# Designing an antibody against a DUF3791 domain-containing protein from Prevotellaceae

Target sequence: MDKIRYINMCITQFGKAFGMPSDMSFNYLKEHKALDFIDECYAAEHLLSLDDAIHDMLIISRRNGGTI

Starting antibody Fv, each chain numbered sequentially: VH: QVKLVESGGGVVQPGRSLRLSCEASGFTVSDDAIHWVRQAPGKGLEWVAVIWSDDDDKYYADSVKGRFTISRDNSKNTVFMQMDSLRAEDTAVYYCHRVEFESGTLKDYWGQGTLVTVSS VL: DIQMTQSPSTLSASVGDRVTITCRASQFIYYYLAWYQQKPGKAPKLLIYKTDRLRSGVPSRFSGSGSETHFTLTISSLQPDDVATYYCQEIKSRTFTFGQGTKVEIK

Here is the predicted structure of the unmutated complex.
């Protein structure tokens, strides 16, 4: 799965996990630097489970002011 | 069954060229990255090059930049490495290598390796 | 490019000893570190990925730890079957750089 498709899947599935539409998920992840993280670390992250990716984005978001 | 088979190694003089092939079976070479990793006799592993699933996303070790070119032919399910301006320090066993996430764990695949000897 | 530095280059220990190998990255790699074992005449084998996840079939005496730029591989009780060269590898970047290796021997 290429990077763009992978990142879009991560955004959608994060939103599903936390009860938000994809546009709200995108804005949350962008604001809290989790999109920068997943873009930077795509090479490793796409080789891991989706649960790993969602958990890692949550941790990064919390480090960067996220309230979820 | 996933398999990687390298070929194209041999003995050549410095300054000459070789073309290595990595033929894949059990998966499609364009689905994820394929790496070349080499090991000089009695030495450690050295990552050499990668071609990613994105068409133009290729990376090289500094030691081979400008001399080696990685490419992919999807119709043959094969990755190639063109090695130009070979030097004695390029003498090594060359492996193609892939990782993938399967059945809840990360799996690594290596070919058998092909020997390249660069000597006068 | 990310550079990976292993320590020590060679390690001699007795059967039953606790063995520790360290690996340092030149850049921040979060938890994206793998450990490989290579026995003479064989291709390398993945032992550990994401710093501390043992691959299926790897003995429980192997463990990994660390984060960011400093990582360790530990063998809690060295066995004769563990005589090999061990490599760390960063898997954060698109280049997957290896450390230079640590040869483990029995005294």
């Amino acid at each position: 799965m290429d990077k763009i498709r992978y990142i879009n899947m991560c955004i959608t599935q994060f939103g599903k996990a936390f009860g938000m539409p994809s546009d709200m998920s995108f804005n949350y992840l962008k604001e809290h630097k989790a999109l920068d993280f997943i873009d930077e670390c795509y090479a490793a992250e796409h080789l891991l489970s989706l649960d790993d990716a969602i958990h890692d984005m949550l941790i990064i978001s919390r480090r960067n002011g996220g309230t979820i | 069954q996933v398999k990687l088979v390298e070929s194209g190694g041999g003995v050549v003089q410095p300054g000459r060229s070789l073309r290595l092939s990595c033929e894949a079976s059990g998966f499609t070479v364009s689905d994820d990255a394929i790496h070349w990793v080499r090991q000089a006799p009695g030495k450690g592993l050295e990552w050499v090059a990668v071609i990613w699933s994105d068409d133009d996303d290729k990376y090289y070790a500094d030691s081979v930049k400008g001399r080696f070119t990685i490419s992919r032919d999807n119709s043959k399910n094969t990755v190639f490495m063109q090695m130009d301006s070979l030097r004695a320090e390029d003498t090594a066993v060359y492996y193609c290598h892939r990782v993938e996430f399967e059945s809840g764990t990360l799996k690594d695949y290596w070919g058998q390796g092909t020997l390249v000897t660069v000597s006068s | 490019d990310i550079q990976m530095t292993q320590s020590p280059s060679t390690l001699s220990a007795s059967v039953g000893d606790r063995v520790t190998i360290t690996c340092r990255a030149s850049q921040f790699i979060y938890y994206y570190l793998a450990w490989y074992q290579q026995k003479p005449g064989k291709a390398p084998k993945l032992l550990i990925y994401k710093t501390d996840r043992l691959r299926s079939g790897v003995p429980s005496r192997f463990s990994g730890s660390g984060s960011e730029t400093h990582f360790t591989l530990t063998i809690s009780s060295l066995q004769p079957d563990d005589v090999a060269t061990y490599y760390c590898q960063e898997i954060k970047s698109r280049t997957f750089t290896f450390g230079q290796g640590t040869k483990v021997e029995i005294k």

All structures and effects here are computed predictions, and none has been confirmed by experiment.

## Around target Cys41 and Leu47

Q: What do light-chain Y30T (CDR-L1) and F96D (CDR-L3) do?

A: They are predicted to diminish binding sharply. Light-chain Tyr30 normally rests against target Phe37 and Cys41, and light-chain Phe96 against target Leu47. The mutant cannot be placed reliably, perhaps because small polar groups cover these nonpolar surfaces poorly.

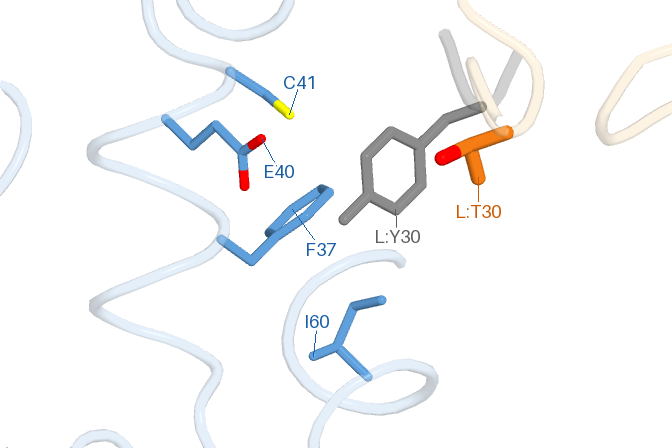
Light-chain Y30T near target Phe37 and Cys41, with the old side chain gray, the new one orange and target residues blue. Throughout, dashed lines are the polar contacts of just the one model drawn; a bond that most other predictions lack is treated as absent in the text.

Q: What about heavy-chain L106F (CDR-H3) with light-chain F96G?

A: This pair is predicted to be damaging. Both original side chains meet target Leu47. Enlarging one and removing the other may spoil that fit, though the mutant's position is uncertain.

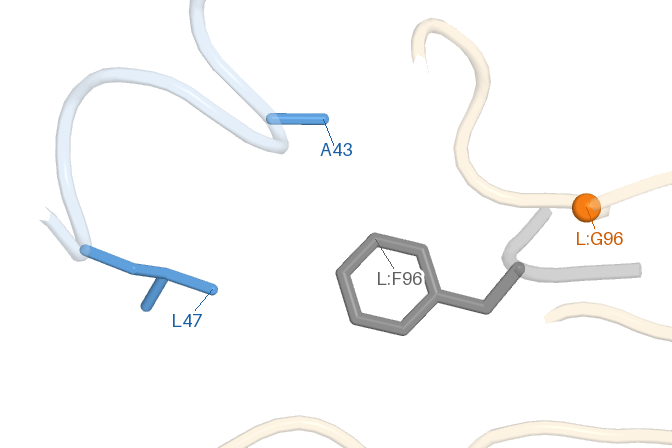
Light-chain F96G with target Ala43 and Leu47.

Q: How does heavy-chain L106K fare with light-chain Y30R and F96R?

A: The combination is predicted to be very damaging. Positive charges replace the groups covering target Phe37, Cys41 and Leu47, and no dependable complex emerges. Burying charge there is plausibly costly. The starting antibody remains the working design.

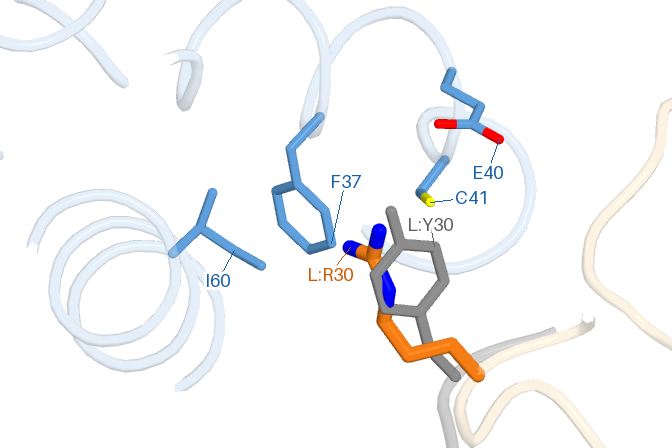
Light-chain Y30R, laid onto the earlier pose, near target Phe37 and Cys41.

Q: What follows from heavy-chain S53G (CDR-H2) and light-chain Y32F (CDR-L1)?

A: The mutant is predicted to boost binding and becomes the working design. Light-chain Phe32 gives up tyrosine's hydrogen bond to target Glu45, but keeps its packing on target Phe37, Cys41, Ala44 and Glu45 and adds Leu48. That largely nonpolar patch may suit a plain ring. Heavy-chain Gly53 loses only a faint contact with target Asp2.

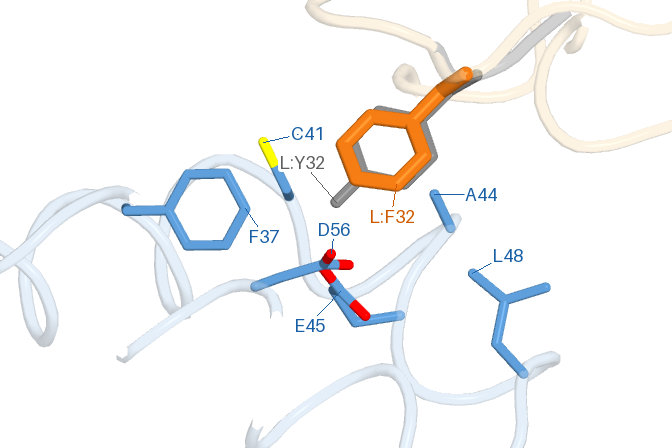
Light-chain Y32F among target Phe37, Cys41, Ala44, Glu45 and Leu48.

## The target's N-terminus and the His46 region

Q: What happens with heavy-chain D54G (CDR-H2) and E100G (CDR-H3)?

A: Together they are predicted to diminish binding greatly, leaving the pose unresolved. Beforehand, heavy-chain Asp54 lies against target Asp2, while heavy-chain Glu100 has no consistent partner. These contacts do not explain the loss.

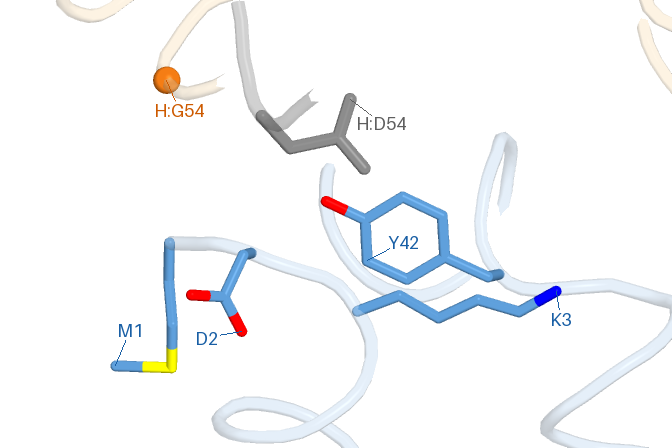
Heavy-chain D54G, laid onto the earlier pose, near target Met1, Asp2 and Lys3.

Q: What do heavy-chain V99L and F101D (CDR-H3) do alongside light-chain R94Y (CDR-L3)?

A: All three are kept, as the set is predicted to be advantageous. Heavy-chain Asp101 stays against target Leu48 and Ser49 and adds a backbone hydrogen bond to Leu47. Light-chain Tyr94 settles onto target Tyr42 and Ala43, which arginine only grazed. These gains may outweigh heavy-chain Leu99's looser contact with target Leu47 and lost hydrogen bonds to target His46 and Ala44.

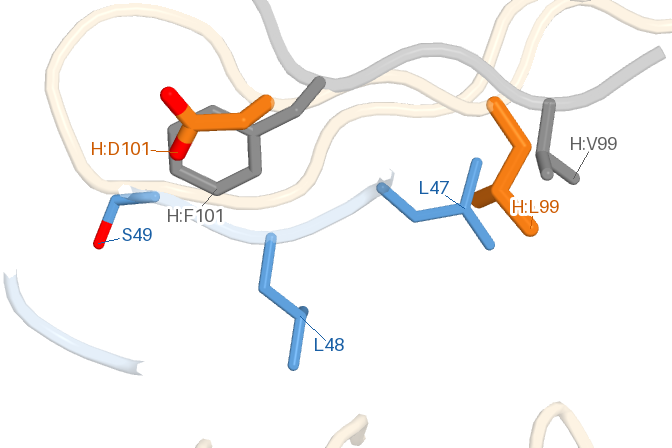
Heavy-chain F101D and V99L beside target Leu47, Leu48 and Ser49.

Q: How does heavy-chain A33D (CDR-H1) fare with heavy-chain D54G?

A: The pair is predicted to boost binding and joins the working design. Unlike alanine, heavy-chain Asp33 reaches target His46 and hydrogen-bonds to it, a natural pairing of carboxylate and imidazole. Heavy-chain Trp52 also gains a hydrogen bond to target Tyr42. Heavy-chain position 54 has no stable contact before or after, and glycine evidently can be accommodated there.

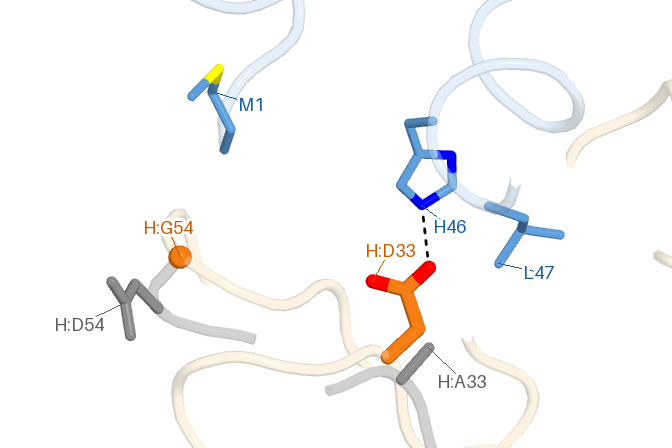
Heavy-chain A33D and D54G with target Met1, His46 and Leu47.

## The light chain around target Ala44 and Leu48

Q: What comes of light-chain F32Y, Y49F (framework) and I91P (CDR-L3)?

A: They are predicted to be strongly damaging. Light-chain Tyr32 regains its bond to target Glu45 but loses Leu48. Light-chain Phe49 still meets target Leu48, and light-chain Pro91 presses on target Ala44. Hydrogen bonds from the heavy chain to target Tyr42 and Leu47 disappear, so the rigid proline or restored hydroxyl may alter how the antibody sits.

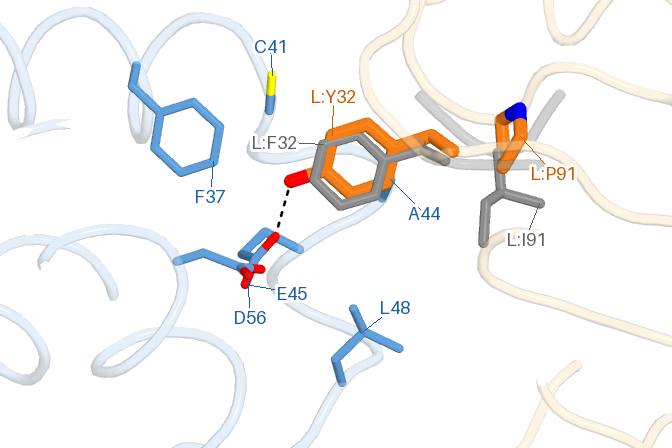
Light-chain F32Y and I91P near target Ala44, Glu45 and Leu48.

Q: What about light-chain Y31F and F32N in CDR-L1?

A: This mutant is predicted to diminish binding markedly. Light-chain Phe31 trades a hydrogen bond to target Asp56 for packing on Phe37 and Ile60. Light-chain Asn32 retains only target Cys41 from the ring's broad footprint, suggesting it is too small and polar.

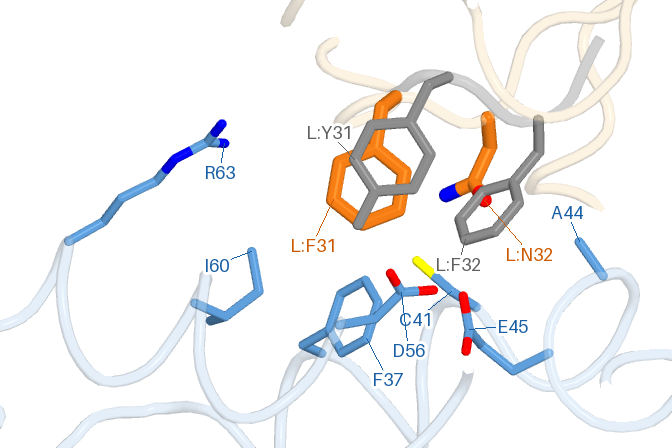
Light-chain F32N and Y31F near target Phe37, Cys41, Asp56 and Ile60.

Q: What do light-chain Y49H and R53H (CDR-L2) do?

A: They are predicted to be highly damaging. Light-chain Tyr49 covers target Leu48, and light-chain Arg53 forms a salt bridge with target Asp52. Histidine, shorter and mostly uncharged, maintains neither contact.

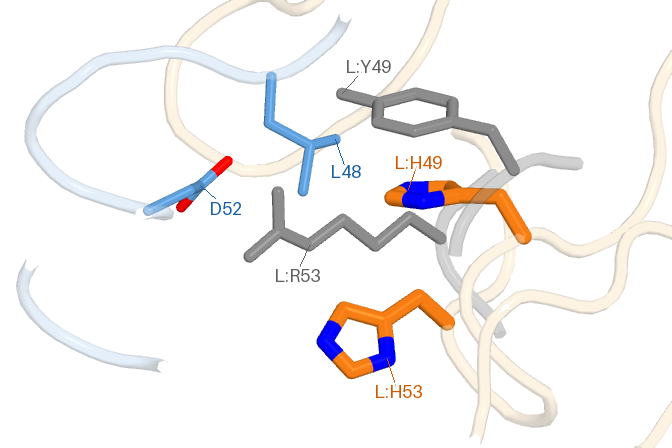
Light-chain Y49H and R53H with target Leu48 and Asp52.

Q: How does heavy-chain L106R fare with light-chain K50M (CDR-L2) and F96Y?

A: The set is predicted to be tolerated, with little change, and is not adopted. Light-chain Met50 loses lysine's packing on target Leu48 and its salt bridges to Asp52 and Asp56. Light-chain Tyr96 leaves target Leu47, while heavy-chain Arg106 stays on it. The antibody shifts position, and the contacts do not show why the losses cost so little.

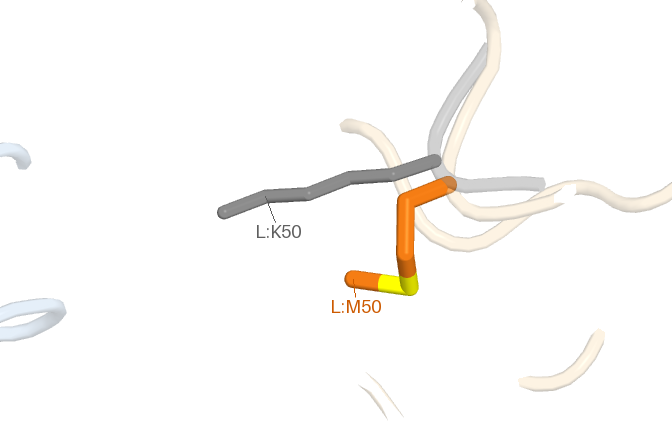
Light-chain K50M, with the old binder laid onto the new pose and no target residue close enough to draw.

## Both chains along the target's surface

Q: What follows from heavy-chain D55S (CDR-H2) and light-chain I91L?

A: Both enter the working design, because the mutant is predicted to boost binding. Light-chain Leu91 makes a backbone hydrogen bond with target Ala44, which isoleucine was only brushing. Heavy-chain Ser55 removes a negative charge beside target Asp2, possibly easing repulsion.

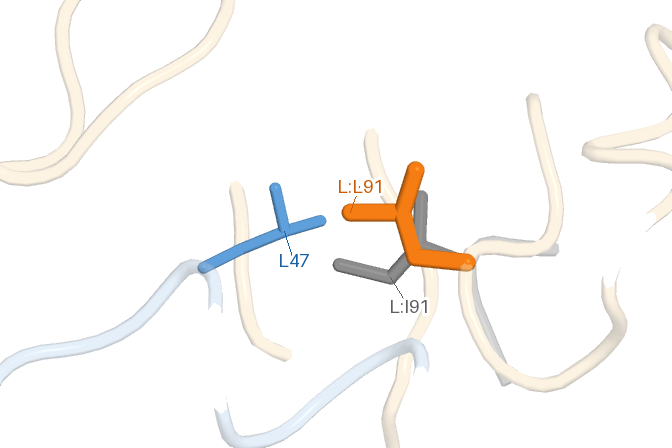
Light-chain I91L beside target Leu47.

Q: What happens with heavy-chain S55T, D57T (CDR-H2) and L106Y?

A: The trio is predicted to diminish binding steeply. The threonines change only marginal contacts at the target's N-terminus. Heavy-chain Tyr106 moves from target Leu47 to Leu48, while light-chain Phe32 loses target Leu48 and heavy-chain Asp101 loses its bond to target Leu47. The bulky ring may crowd its neighbors.

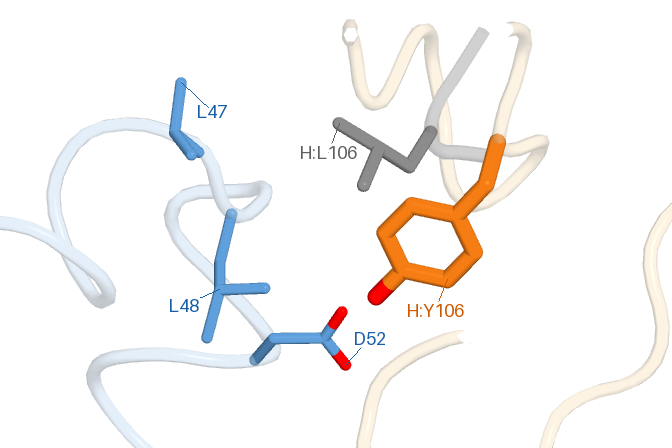
Heavy-chain L106Y near target Leu47, Leu48 and Asp52.

Q: What does heavy-chain E100G do with light-chain Y31D and R55Q (CDR-L2)?

A: This combination is predicted to be advantageous and is carried forward. The contacts offer no explanation: light-chain Asp31 replaces a hydrogen bond to target Asp56 with a like-charge approach, and light-chain Lys50 loses its salt bridge to target Asp52. Heavy-chain position 100 still just skims target Leu47, and light-chain position 55 remains without a partner.

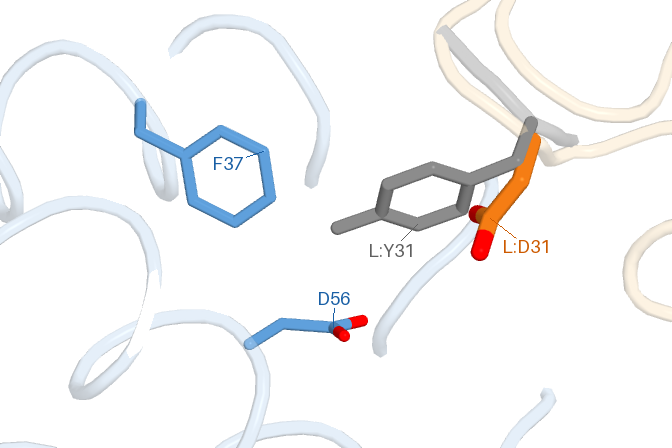
Light-chain Y31D with target Phe37 and Asp56.

Q: How do heavy-chain G54Y and light-chain F32V fare?

A: They are predicted to be severely damaging. Light-chain Val32 keeps target Cys41 and Ala44 but loses Phe37, Glu45 and Leu48, suggesting that a nonpolar side chain here also needs breadth. Heavy-chain Tyr54, like glycine, scarcely meets target Met1, and backbone bonds to target Met1 and Ala44 vanish.

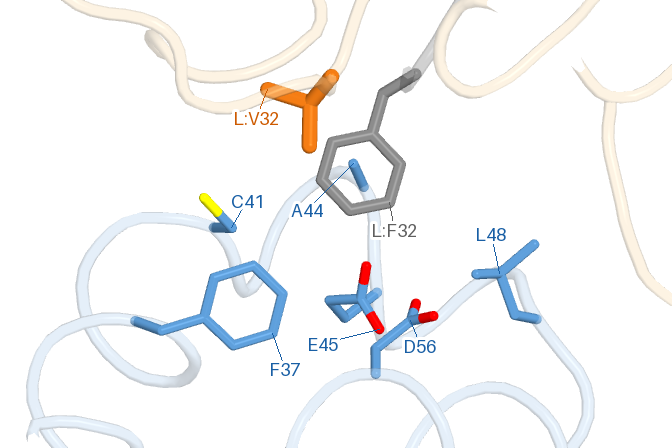
Light-chain F32V among target Phe37, Cys41, Ala44 and Leu48.

## CDR-L3 and target Glu40 to Ala44

Q: What comes of light-chain L91Y, K92F and Y94Q?

A: The mutant is predicted to diminish binding. Light-chain Tyr91 lacks leucine's backbone bond to target Ala44. Light-chain Phe92 still lies against target Glu40 and Cys41 but cannot form lysine's salt bridge to Glu40, and light-chain Gln94 loses target Tyr42. Any of these could contribute.

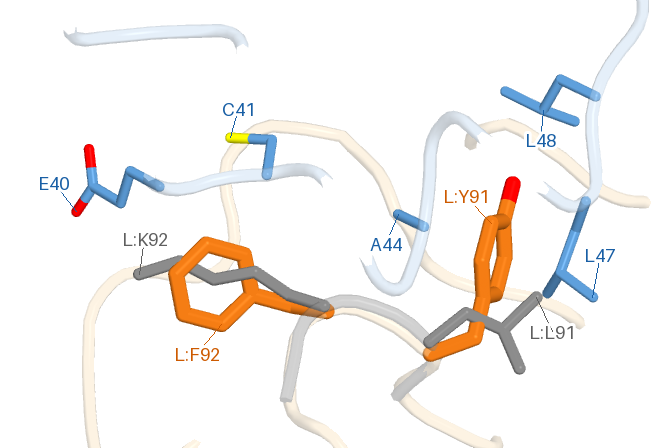
Light-chain K92F and L91Y near target Glu40, Cys41, Ala44 and Leu47.

Q: What about light-chain K92H with Y94L?

A: These mutations are predicted to be damaging. Light-chain His92 loses the salt bridge to target Glu40, and light-chain Leu94 no longer reaches target Tyr42. The same losses occur in the previous mutant, suggesting that the charge, the ring or both matter.

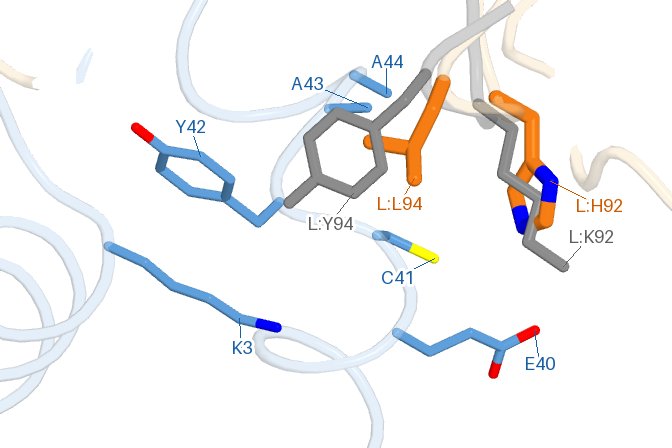
Light-chain K92H and Y94L near target Glu40, Tyr42 and Ala43.

## What the target wants from a binder

The best design combines heavy-chain A33D, S53G, D54G, D55S, V99L, E100G and F101D with light-chain Y31D, Y32F, R55Q, I91L and R94Y. It is predicted to boost binding greatly over the start, and its interface is modelled with confidence.

Final sequence: VH: QVKLVESGGGVVQPGRSLRLSCEASGFTVSDDDIHWVRQAPGKGLEWVAVIWGGSDDKYYADSVKGRFTISRDNSKNTVFMQMDSLRAEDTAVYYCHRLGDESGTLKDYWGQGTLVTVSS VL: DIQMTQSPSTLSASVGDRVTITCRASQFIYDFLAWYQQKPGKAPKLLIYKTDRLQSGVPSRFSGSGSETHFTLTISSLQPDDVATYYCQELKSYTFTFGQGTKVEIK

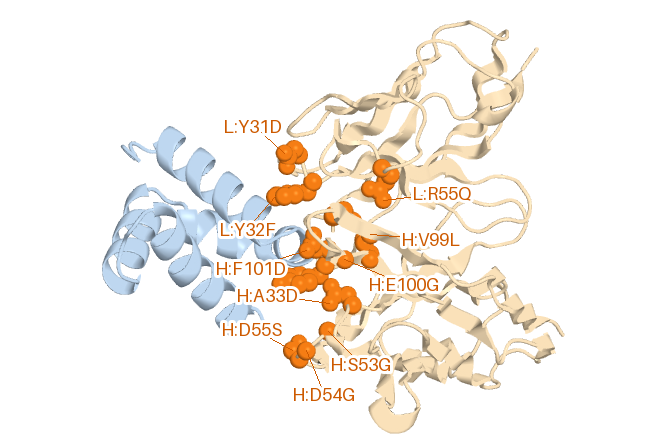
The whole final complex, with the target pale blue, the binder pale orange and side chains that differ from the start as orange spheres.

The predictions favor aromatic cover for the target's surface from Phe37 to Leu48, supplied by light-chain Tyr30, Phe32, Tyr49 and Tyr94. Light-chain Leu91 and heavy-chain Leu106 flank target Leu47, and light-chain Leu91 and heavy-chain Asp101 hydrogen-bond to the target backbone.

Around this core, they favor heavy-chain Asp33 for target His46, heavy-chain Trp52 for target Tyr42, and small neutral residues near the target's N-terminus. Light-chain Lys92 and Arg53 supply positive charge for target Glu40 and Asp52, while light-chain Lys50 appears more replaceable.

They disfavor small side chains at light-chain position 32, loss of the rings at light-chain positions 30, 94 and 96, and aromatics at heavy-chain position 106. Because every mutant combines mutations, each single-position preference remains an inference.